Designing a minibinder against a putative bacterial pterin-4-alpha-carbinolamine dehydratase

A tryptophan in a loop between two strands was the landmark of the site on this target, a putative bacterial pterin-4-alpha-carbinolamine dehydratase. Beside it lay a strand with backbone groups free to pair, and a helical surface bearing phenylalanine and methionine side chains. All structures were modelled, and computation, not experiment, decided whether a change strengthened binding, weakened it or left it alone.

The target sequence: MNTTDLVTKSCTPCQGGIPPMACEIAETYLGNVPGWELQDNATKLKRKFQFENFMGAMAFAQKVGILCETEGHHPDICFGWGYCKIVFQTHKINGLHENDFIMAAKVNEISDQ

The starting minibinder, 79 residues long: GLFTVNIYRLSDGSFLVELRDPNGQIFRQIFPPSPNLEVTLRMDDDGNASLYIRDDDGESLFFRAKGKFSFRFIDVDDD

Structure prediction before any mutation:
Amino acid sequence: MNTTDLVTKSCTPCQGGIPPMACEIAETYLGNVPGWELQDNATKLKRKFQFENFMGAMAFAQKVGILCETEGHHPDICFGWGYCKIVFQTHKINGLHENDFIMAAKVNEISDQ
Amino acid sequence: GLFTVNIYRLSDGSFLVELRDPNGQIFRQIFPPSPNLEVTLRMDDDGNASLYIRDDDGESLFFRAKGKFSFRFIDVDDD
Repeated sequence: MNTTDLVTKSCTPCQGGIPPMACEIAETYLGNVPGWELQDNATKLKRKFQFENFMGAMAFAQKVGILCETEGHHPDICFGWGYCKIVFQTHKINGLHENDFIMAAKVNEISDQ
Repeated sequence: GLFTVNIYRLSDGSFLVELRDPNGQIFRQIFPPSPNLEVTLRMDDDGNASLYIRDDDGESLFFRAKGKFSFRFIDVDDD
């Protein structure tokens, strides 16, 4: 699986009642989303994006927000002077799901534009 | 509804944060001069959005409401 394959997928609702993605599997998915890192025992997926100023960081955060509304899967978005940090997690399973990696791939597409 | 958040960078390096709710009610908070102002947005499954704004010196603002936030940044020296 590669980043191109992930970016073409759509998020599906997570019903819960399943275990979160195992760390080994999450690390395999991580190879398909450059720039992202696993956190909190592979229960979160994070990337920090750099910008010249506050305006650039804020504009990026808003684009990500629109994407997440469209896909129905929401991260924590944190921005300040020259940066935007994005953290994905599937709250219903308190860990990672394929949706988190699909979203990370799509965020990378926004970043590459 | 829609909440608007205007963040003004003032000439002395301070930040004025102005939040307007959908009814037009306005809340304002001034953050003293600081190298950074960090904004965190979280959305829960019920459509509630949490807004956290924090400077490097520990001043903070928290707001939680059902709806969406739109942001504008204004550097008063650039206008």

In the starting model, the binder's fourth strand ran along the target's strand, with Val39 and Leu41 making backbone hydrogen bonds to target Phe79 and Ile77. The binder's seventh strand laid Phe71 and Phe73 against the helical surface, and Phe73 also reached the loop tryptophan, Trp81. Each variant was made from and compared with the best design so far, called the reference. Substitutions always refer to the binder.

F73Y was superior to the starting design by the score. Like the phenylalanine before it, Tyr73 rested against target Phe54, Met55, Met58 and Trp81. An aromatic ring suits such a patch of rings and sulfur-containing side chains, but the unchanged contacts did not explain why the hydroxyl helped. This variant became the reference.

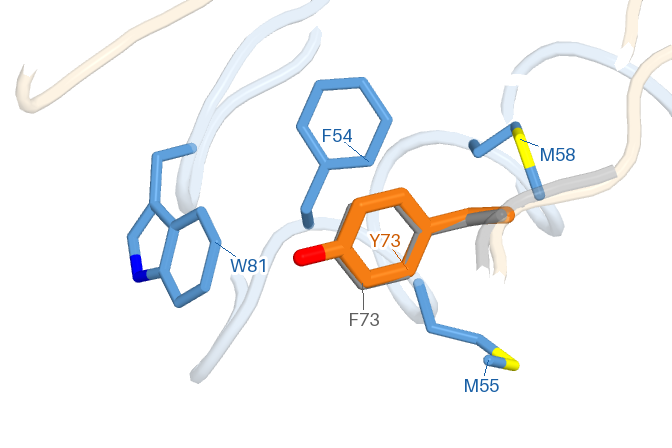
F73Y beside target Phe54, Met55, Met58 and Trp81, with the old side chain in gray, the new one in orange and the target's residues in blue. Here and below, any dashes link polar atoms that lie close in one sampled model; the discussion ignores those that don't recur across predictions.

With N6T, predicted affinity decreased. Neither asparagine nor threonine at this position in the first strand made lasting contact with the target, so the interface offered no explanation. Asn6 stayed.

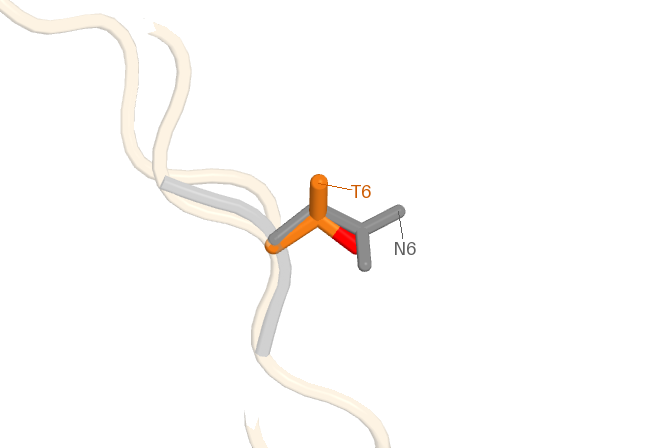
N6T, with no target residue near enough to be drawn.

T40F+F71L was far inferior by the score. In the reference, binder Thr40 only grazed target Ile77 and Cys78, while Phe71 lay against Met58, Gln62 and Phe79 and hydrogen-bonded to Gln62 through its backbone. The variant could not be placed on the target with confidence. It enlarged one side chain and shrank another, and this pair alone could not show which mattered.

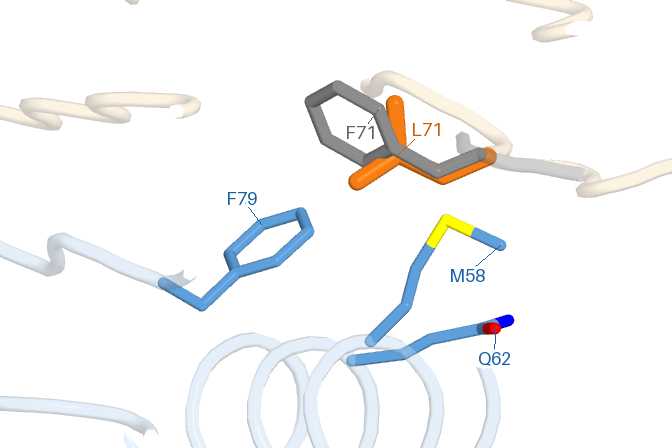
F71L with target Met58, Gln62 and Phe79.

Predicted affinity fell steeply with L41I+Y73F, and again no reliable complex emerged. Returning position 73 to phenylalanine gave up the earlier gain, but the starting design had docked with that residue, so suspicion fell on Ile41. Leu41 had paired its backbone with target Ile77, and a side chain that branches closer to the backbone may have disturbed the local packing.

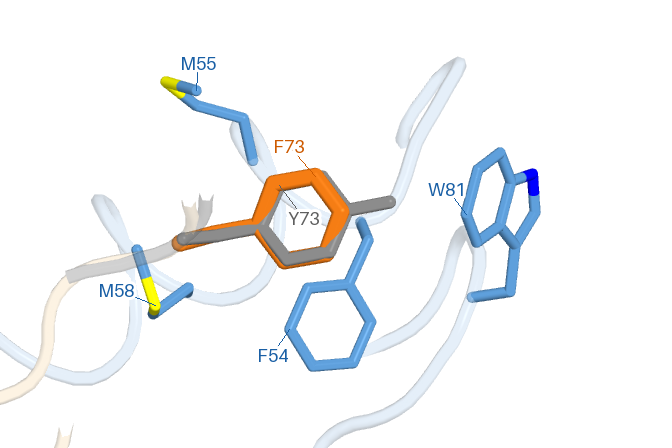
Y73F with target Phe54, Met55, Met58 and Trp81, the variant laid onto the earlier design's pose.

D45E+R72F also brought a large decrease in predicted affinity. The longer Glu45 settled against target Lys92, which Asp45 had only brushed, and Phe72 lay on target Gln62, whereas Arg72 had grazed Met58. Binder Leu37 gained contact with target Phe54 as well. However, binder Asn36 lost its hydrogen bonds to the backbone of target Trp81 and to Tyr83. The added packing apparently did not repay that loss, though neither substitution could be singled out.

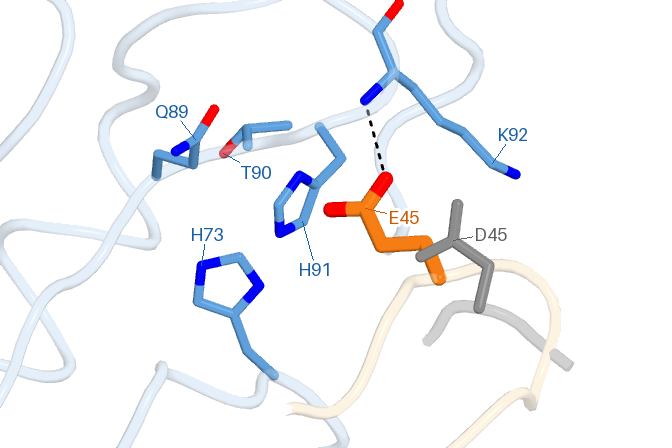
D45E with target His73, Gln89, Thr90, His91 and Lys92.

T40F on its own was far inferior to the reference by the score. Replacing the small threonine near target Ile77 and Cys78 with a large ring left the binding geometry uncertain. In this background, then, T40F was enough to produce the kind of loss seen with T40F+F71L.

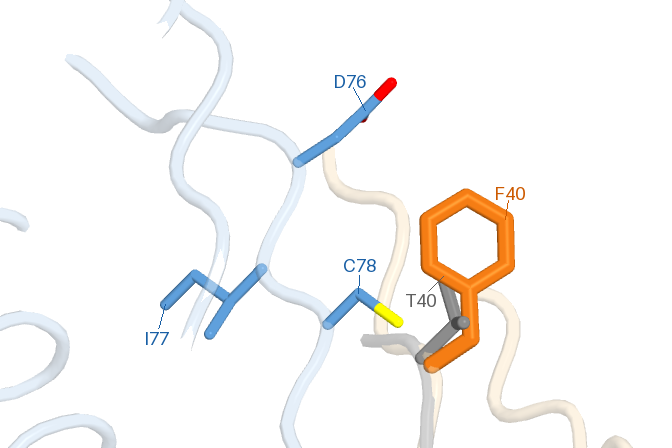
T40F with target Asp76, Ile77 and Cys78.

For L37F+L41G, predicted affinity dropped sharply, and the model settled on no dependable arrangement. Binder Leu37, in the loop before the fourth strand, had lightly touched target Phe54, Phe79, Gly80 and Trp81. A ring there may have been too bulky. Glycine at 41 could in principle still bond to target Ile77, but its flexibility tends to weaken strands. Either substitution could have been responsible.

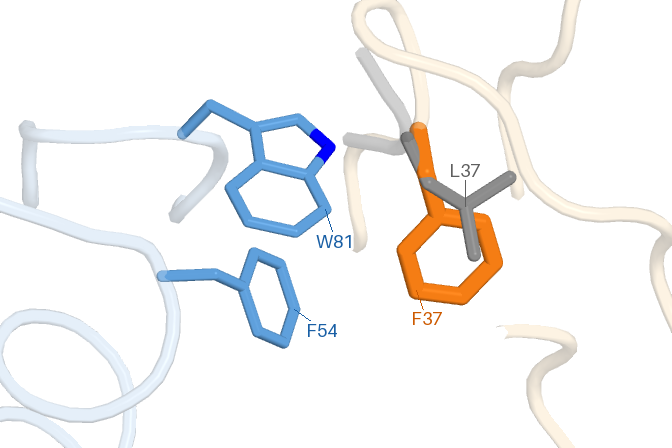
L37F with target Phe54 and Trp81.

L37F+V39N was likewise far inferior by the score and gave no trustworthy complex. Binder Val39 had both paired with the backbone of target Phe79 and packed against that residue. Asparagine is polar and less inclined to form strands, so it plausibly suited neither role, but its effect could not be separated from that of Phe37.

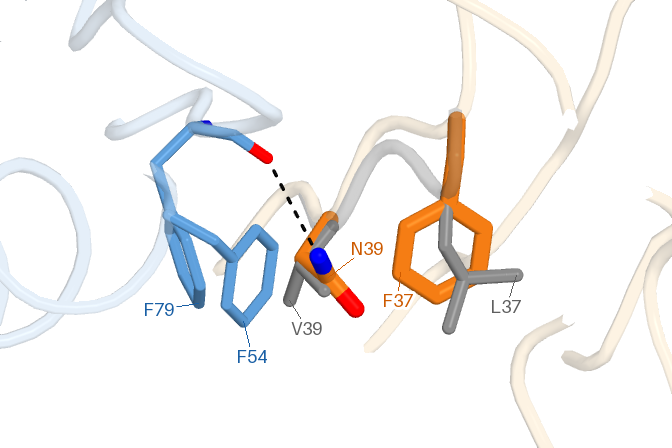
V39N and L37F with target Phe54 and Phe79.

E38D caused a large decrease in predicted affinity. Binder Glu38 had stretched across target Cys78 and Tyr83 and hydrogen-bonded to the tyrosine. Asp38 kept its contact and bond with Tyr83 but no longer reached Cys78, and nearby binder Asn36 lost its own bond to Tyr83. Since the charge was unchanged, the length of the side chain seemed to be what mattered.

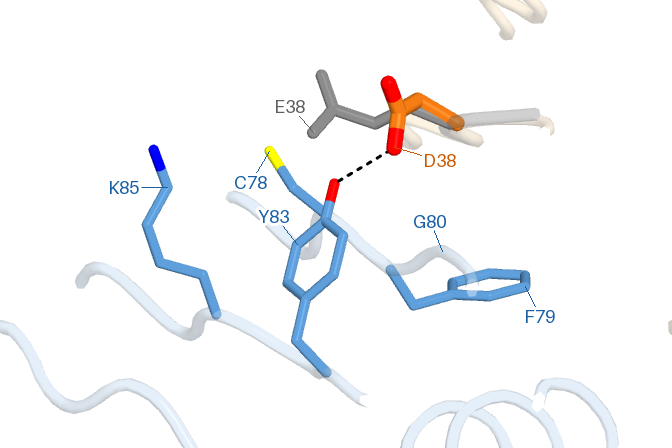
E38D with target Cys78, Phe79, Gly80, Tyr83 and Lys85.

By the score, I7H was far inferior. Ile7, in the binder's first strand, had rested on target Phe54, whereas the histidine variant could not be docked convincingly. A polar ring was probably a poor replacement for an aliphatic side chain on this nonpolar surface.

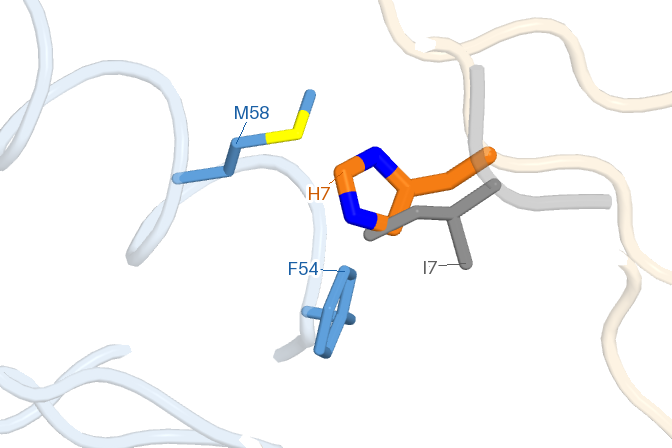
I7H with target Phe54 and Met58, the variant laid onto the earlier design's pose.

With F15W+D75E, predicted affinity increased greatly. In the reference, neither Phe15, in the binder's second strand, nor Asp75, in its seventh, held a stable contact with the target. Trp15 now lay against both Phe54 and Trp81 of the target, and Glu75 just reached Trp81. Binder Phe71 stopped packing on target Gln62 but kept its backbone bond. The larger indole spanning the target's aromatic residues was the likelier source of the gain, although neither substitution was tested alone. Both were carried forward with Tyr73 as the new reference.

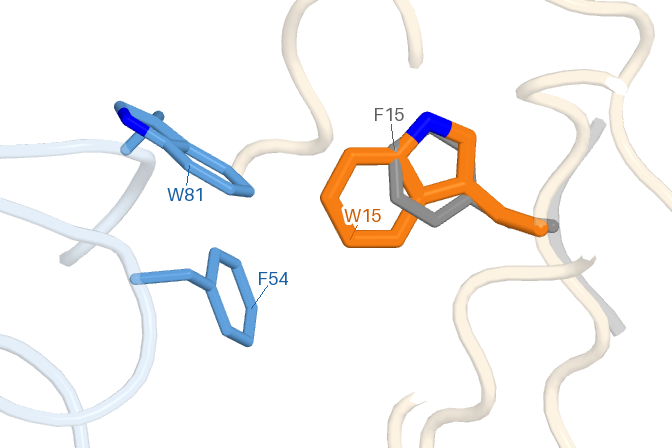
F15W with target Phe54 and Trp81.

F69W+F71L was inferior to this reference by the score. Position 69 of the binder had no sustained target contact with either ring. Leu71 retained the packing on target Met58 and Phe79 and the backbone bond to Gln62, and added packing on Gln62. These contacts did not account for the decline.

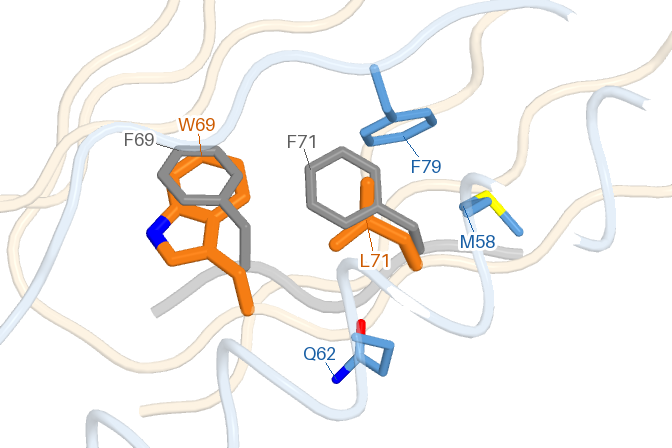
F71L and F69W with target Met58, Gln62 and Phe79.

F71L alone left predicted affinity essentially unchanged. Leucine covered target Met58 and Phe79 as phenylalanine had, and the bond to Gln62, which came from the backbone, survived. The position seemed to need hydrophobic bulk more than an aromatic ring, which pointed to F69W as the cause of the preceding loss. Without a gain, the reference kept Phe71.

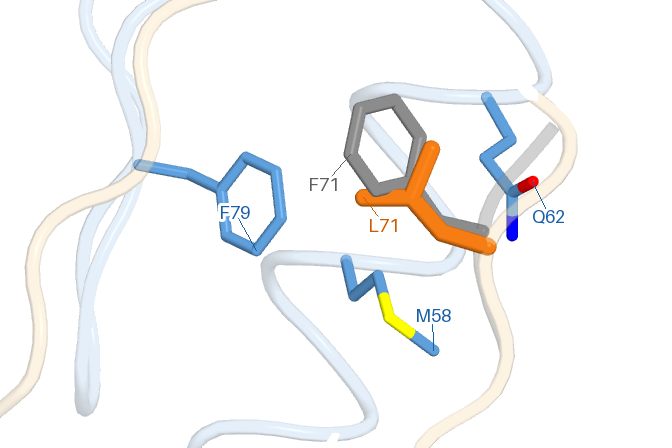
F71L with target Met58, Gln62 and Phe79.

T40F, made in the reference containing Trp15 and Glu75, was about equal to it by the score. Phe40 packed on target Cys78 just as Thr40 did, and was not adopted. The same substitution had been very costly earlier, so the ring was not simply too large for the site. Perhaps the improved interface tolerated a disturbance that the earlier one could not.

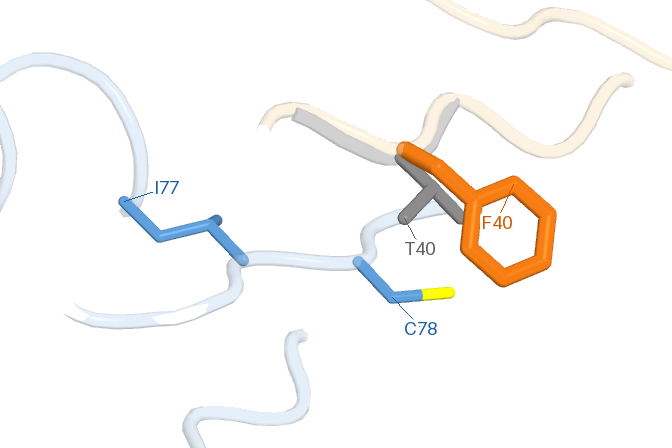
T40F with target Ile77 and Cys78.

N36L+L41Y lowered predicted affinity by a wide margin. Tyr41 preserved the backbone pairing with target Ile77. Leu36, lacking the asparagine's amide, lost the hydrogen bonds to the target's Trp81 backbone and Tyr83 and made no lasting contact in their place. That was the visible damage, though the bulkier residue at 41 may have contributed.

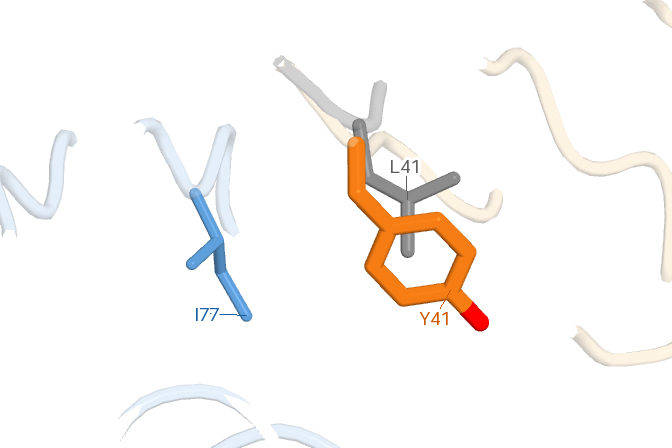
L41Y with target Ile77.

T40F+R72N made no appreciable difference to predicted affinity. Phe40 again took over the threonine's contact with target Cys78, and Asn72 skimmed target Met58 as Arg72 had. The positive charge at binder position 72 thus appeared dispensable here. The reference stood.

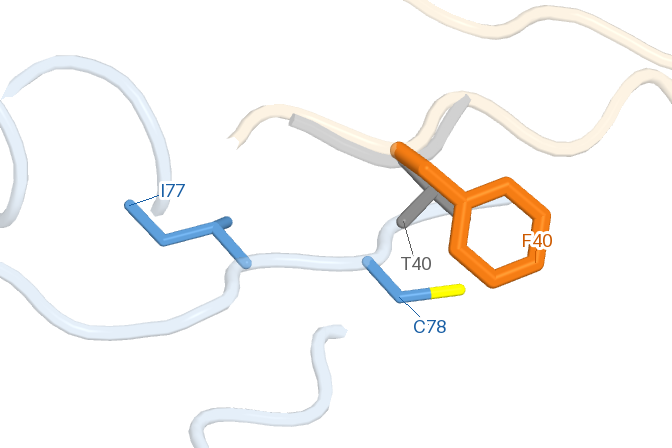
T40F with target Ile77 and Cys78.

N36F was inferior by the score. The ring made only glancing contact with target Tyr83 and could not replace the asparagine's hydrogen bonds to that residue and to the Trp81 backbone. Binder Phe71 regained packing on target Gln62, which did not make up the difference. This single substitution supported the inference that position 36 served as a polar anchor.

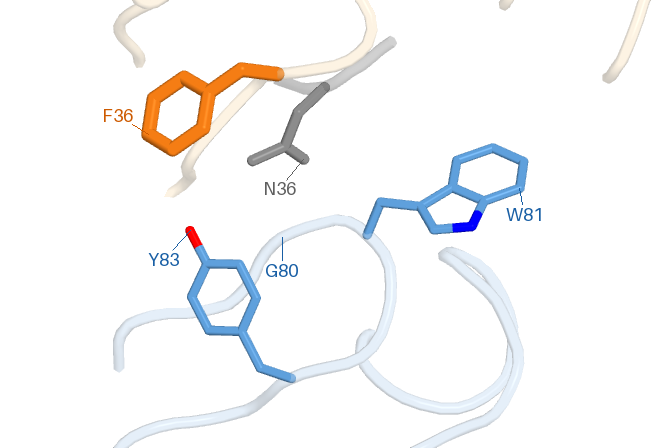
N36F with target Gly80, Trp81 and Tyr83.

Predicted affinity decreased with F69W alone, in agreement with F69W+F71L. Trp69 remained without stable target contact, and the only difference at the interface was added packing of binder Ile7 on target Phe79. The contacts left the loss unexplained, and its cause may have lain within the binder's own fold.

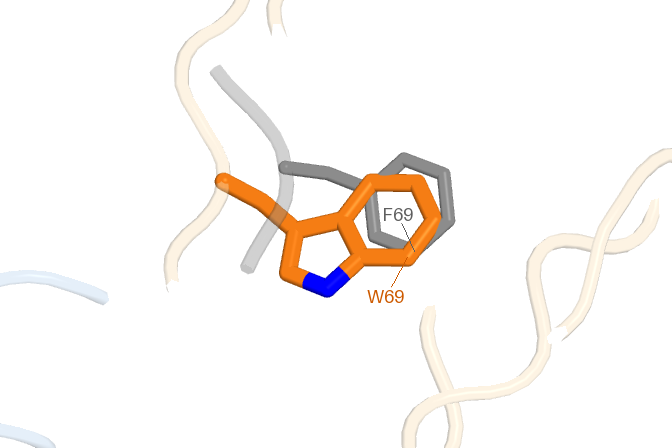
F69W, with no target residue within drawing range.

I7V+L37Y was far inferior by the score, and its position on the target was uncertain. Valine shortened the side chain that had rested on target Phe54, while tyrosine put a ring where Leu37 had lightly met Phe54, Phe79, Gly80 and Trp81. Every variant with an aromatic residue at 37 fared this way, but each carried another substitution, so crowding there remained only a suspicion.

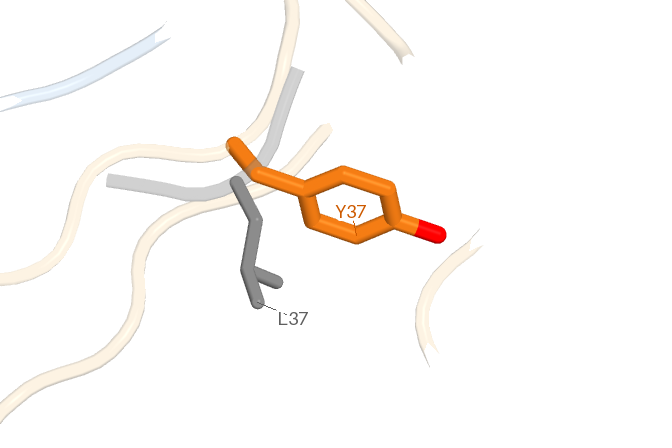
L37Y, with no target residue close enough to be shown.

The best design overall was the reference carrying F15W+F73Y+D75E. It was far superior to the start by the score, and its interface was predicted with confidence.

Its sequence: GLFTVNIYRLSDGSWLVELRDPNGQIFRQIFPPSPNLEVTLRMDDDGNASLYIRDDDGESLFFRAKGKFSFRYIEVDDD

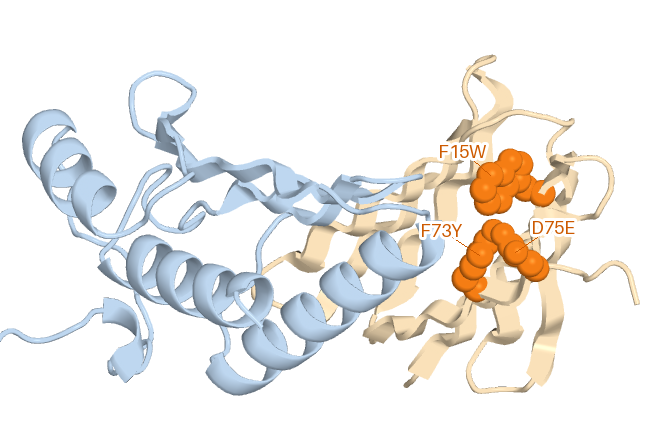
The whole final complex, with the target in pale blue, the binder in pale orange and the side chains that differ from the start as orange spheres.

For this target, the predictions favored a binder that paired with the strand and covered the adjoining hydrophobic patch. Binder Val39 and Leu41 supplied the backbone bonds to target Phe79 and Ile77, and every variant that replaced either fared much worse, though always with a second substitution. On the patch, the preferred arrangement was an aliphatic Ile7 on target Phe54, a large Trp15 (introduced with Glu75) across Phe54 and Trp81, and Tyr73 on Phe54, Met55 and Met58. Position 71 accepted either phenylalanine or leucine against target Met58 and Phe79.

Near the tryptophan loop, the predictions favored polar side chains of the right reach: Asn36 to bond with the target's Trp81 backbone and Tyr83, and Glu38 to span Cys78 and Tyr83. Salt bridges from binder Arg42 to target Asp76 and from binder Lys68 to target Glu69 completed the modelled interface, but were never varied. The predictions argued against hydrophobic residues at 36, aspartate at 38, histidine at 7, threonine at 6, tryptophan at 69 and, less certainly, rings at 37. Phenylalanine at 40 was at best neutral, and whether it was tolerated depended on the rest of the binder.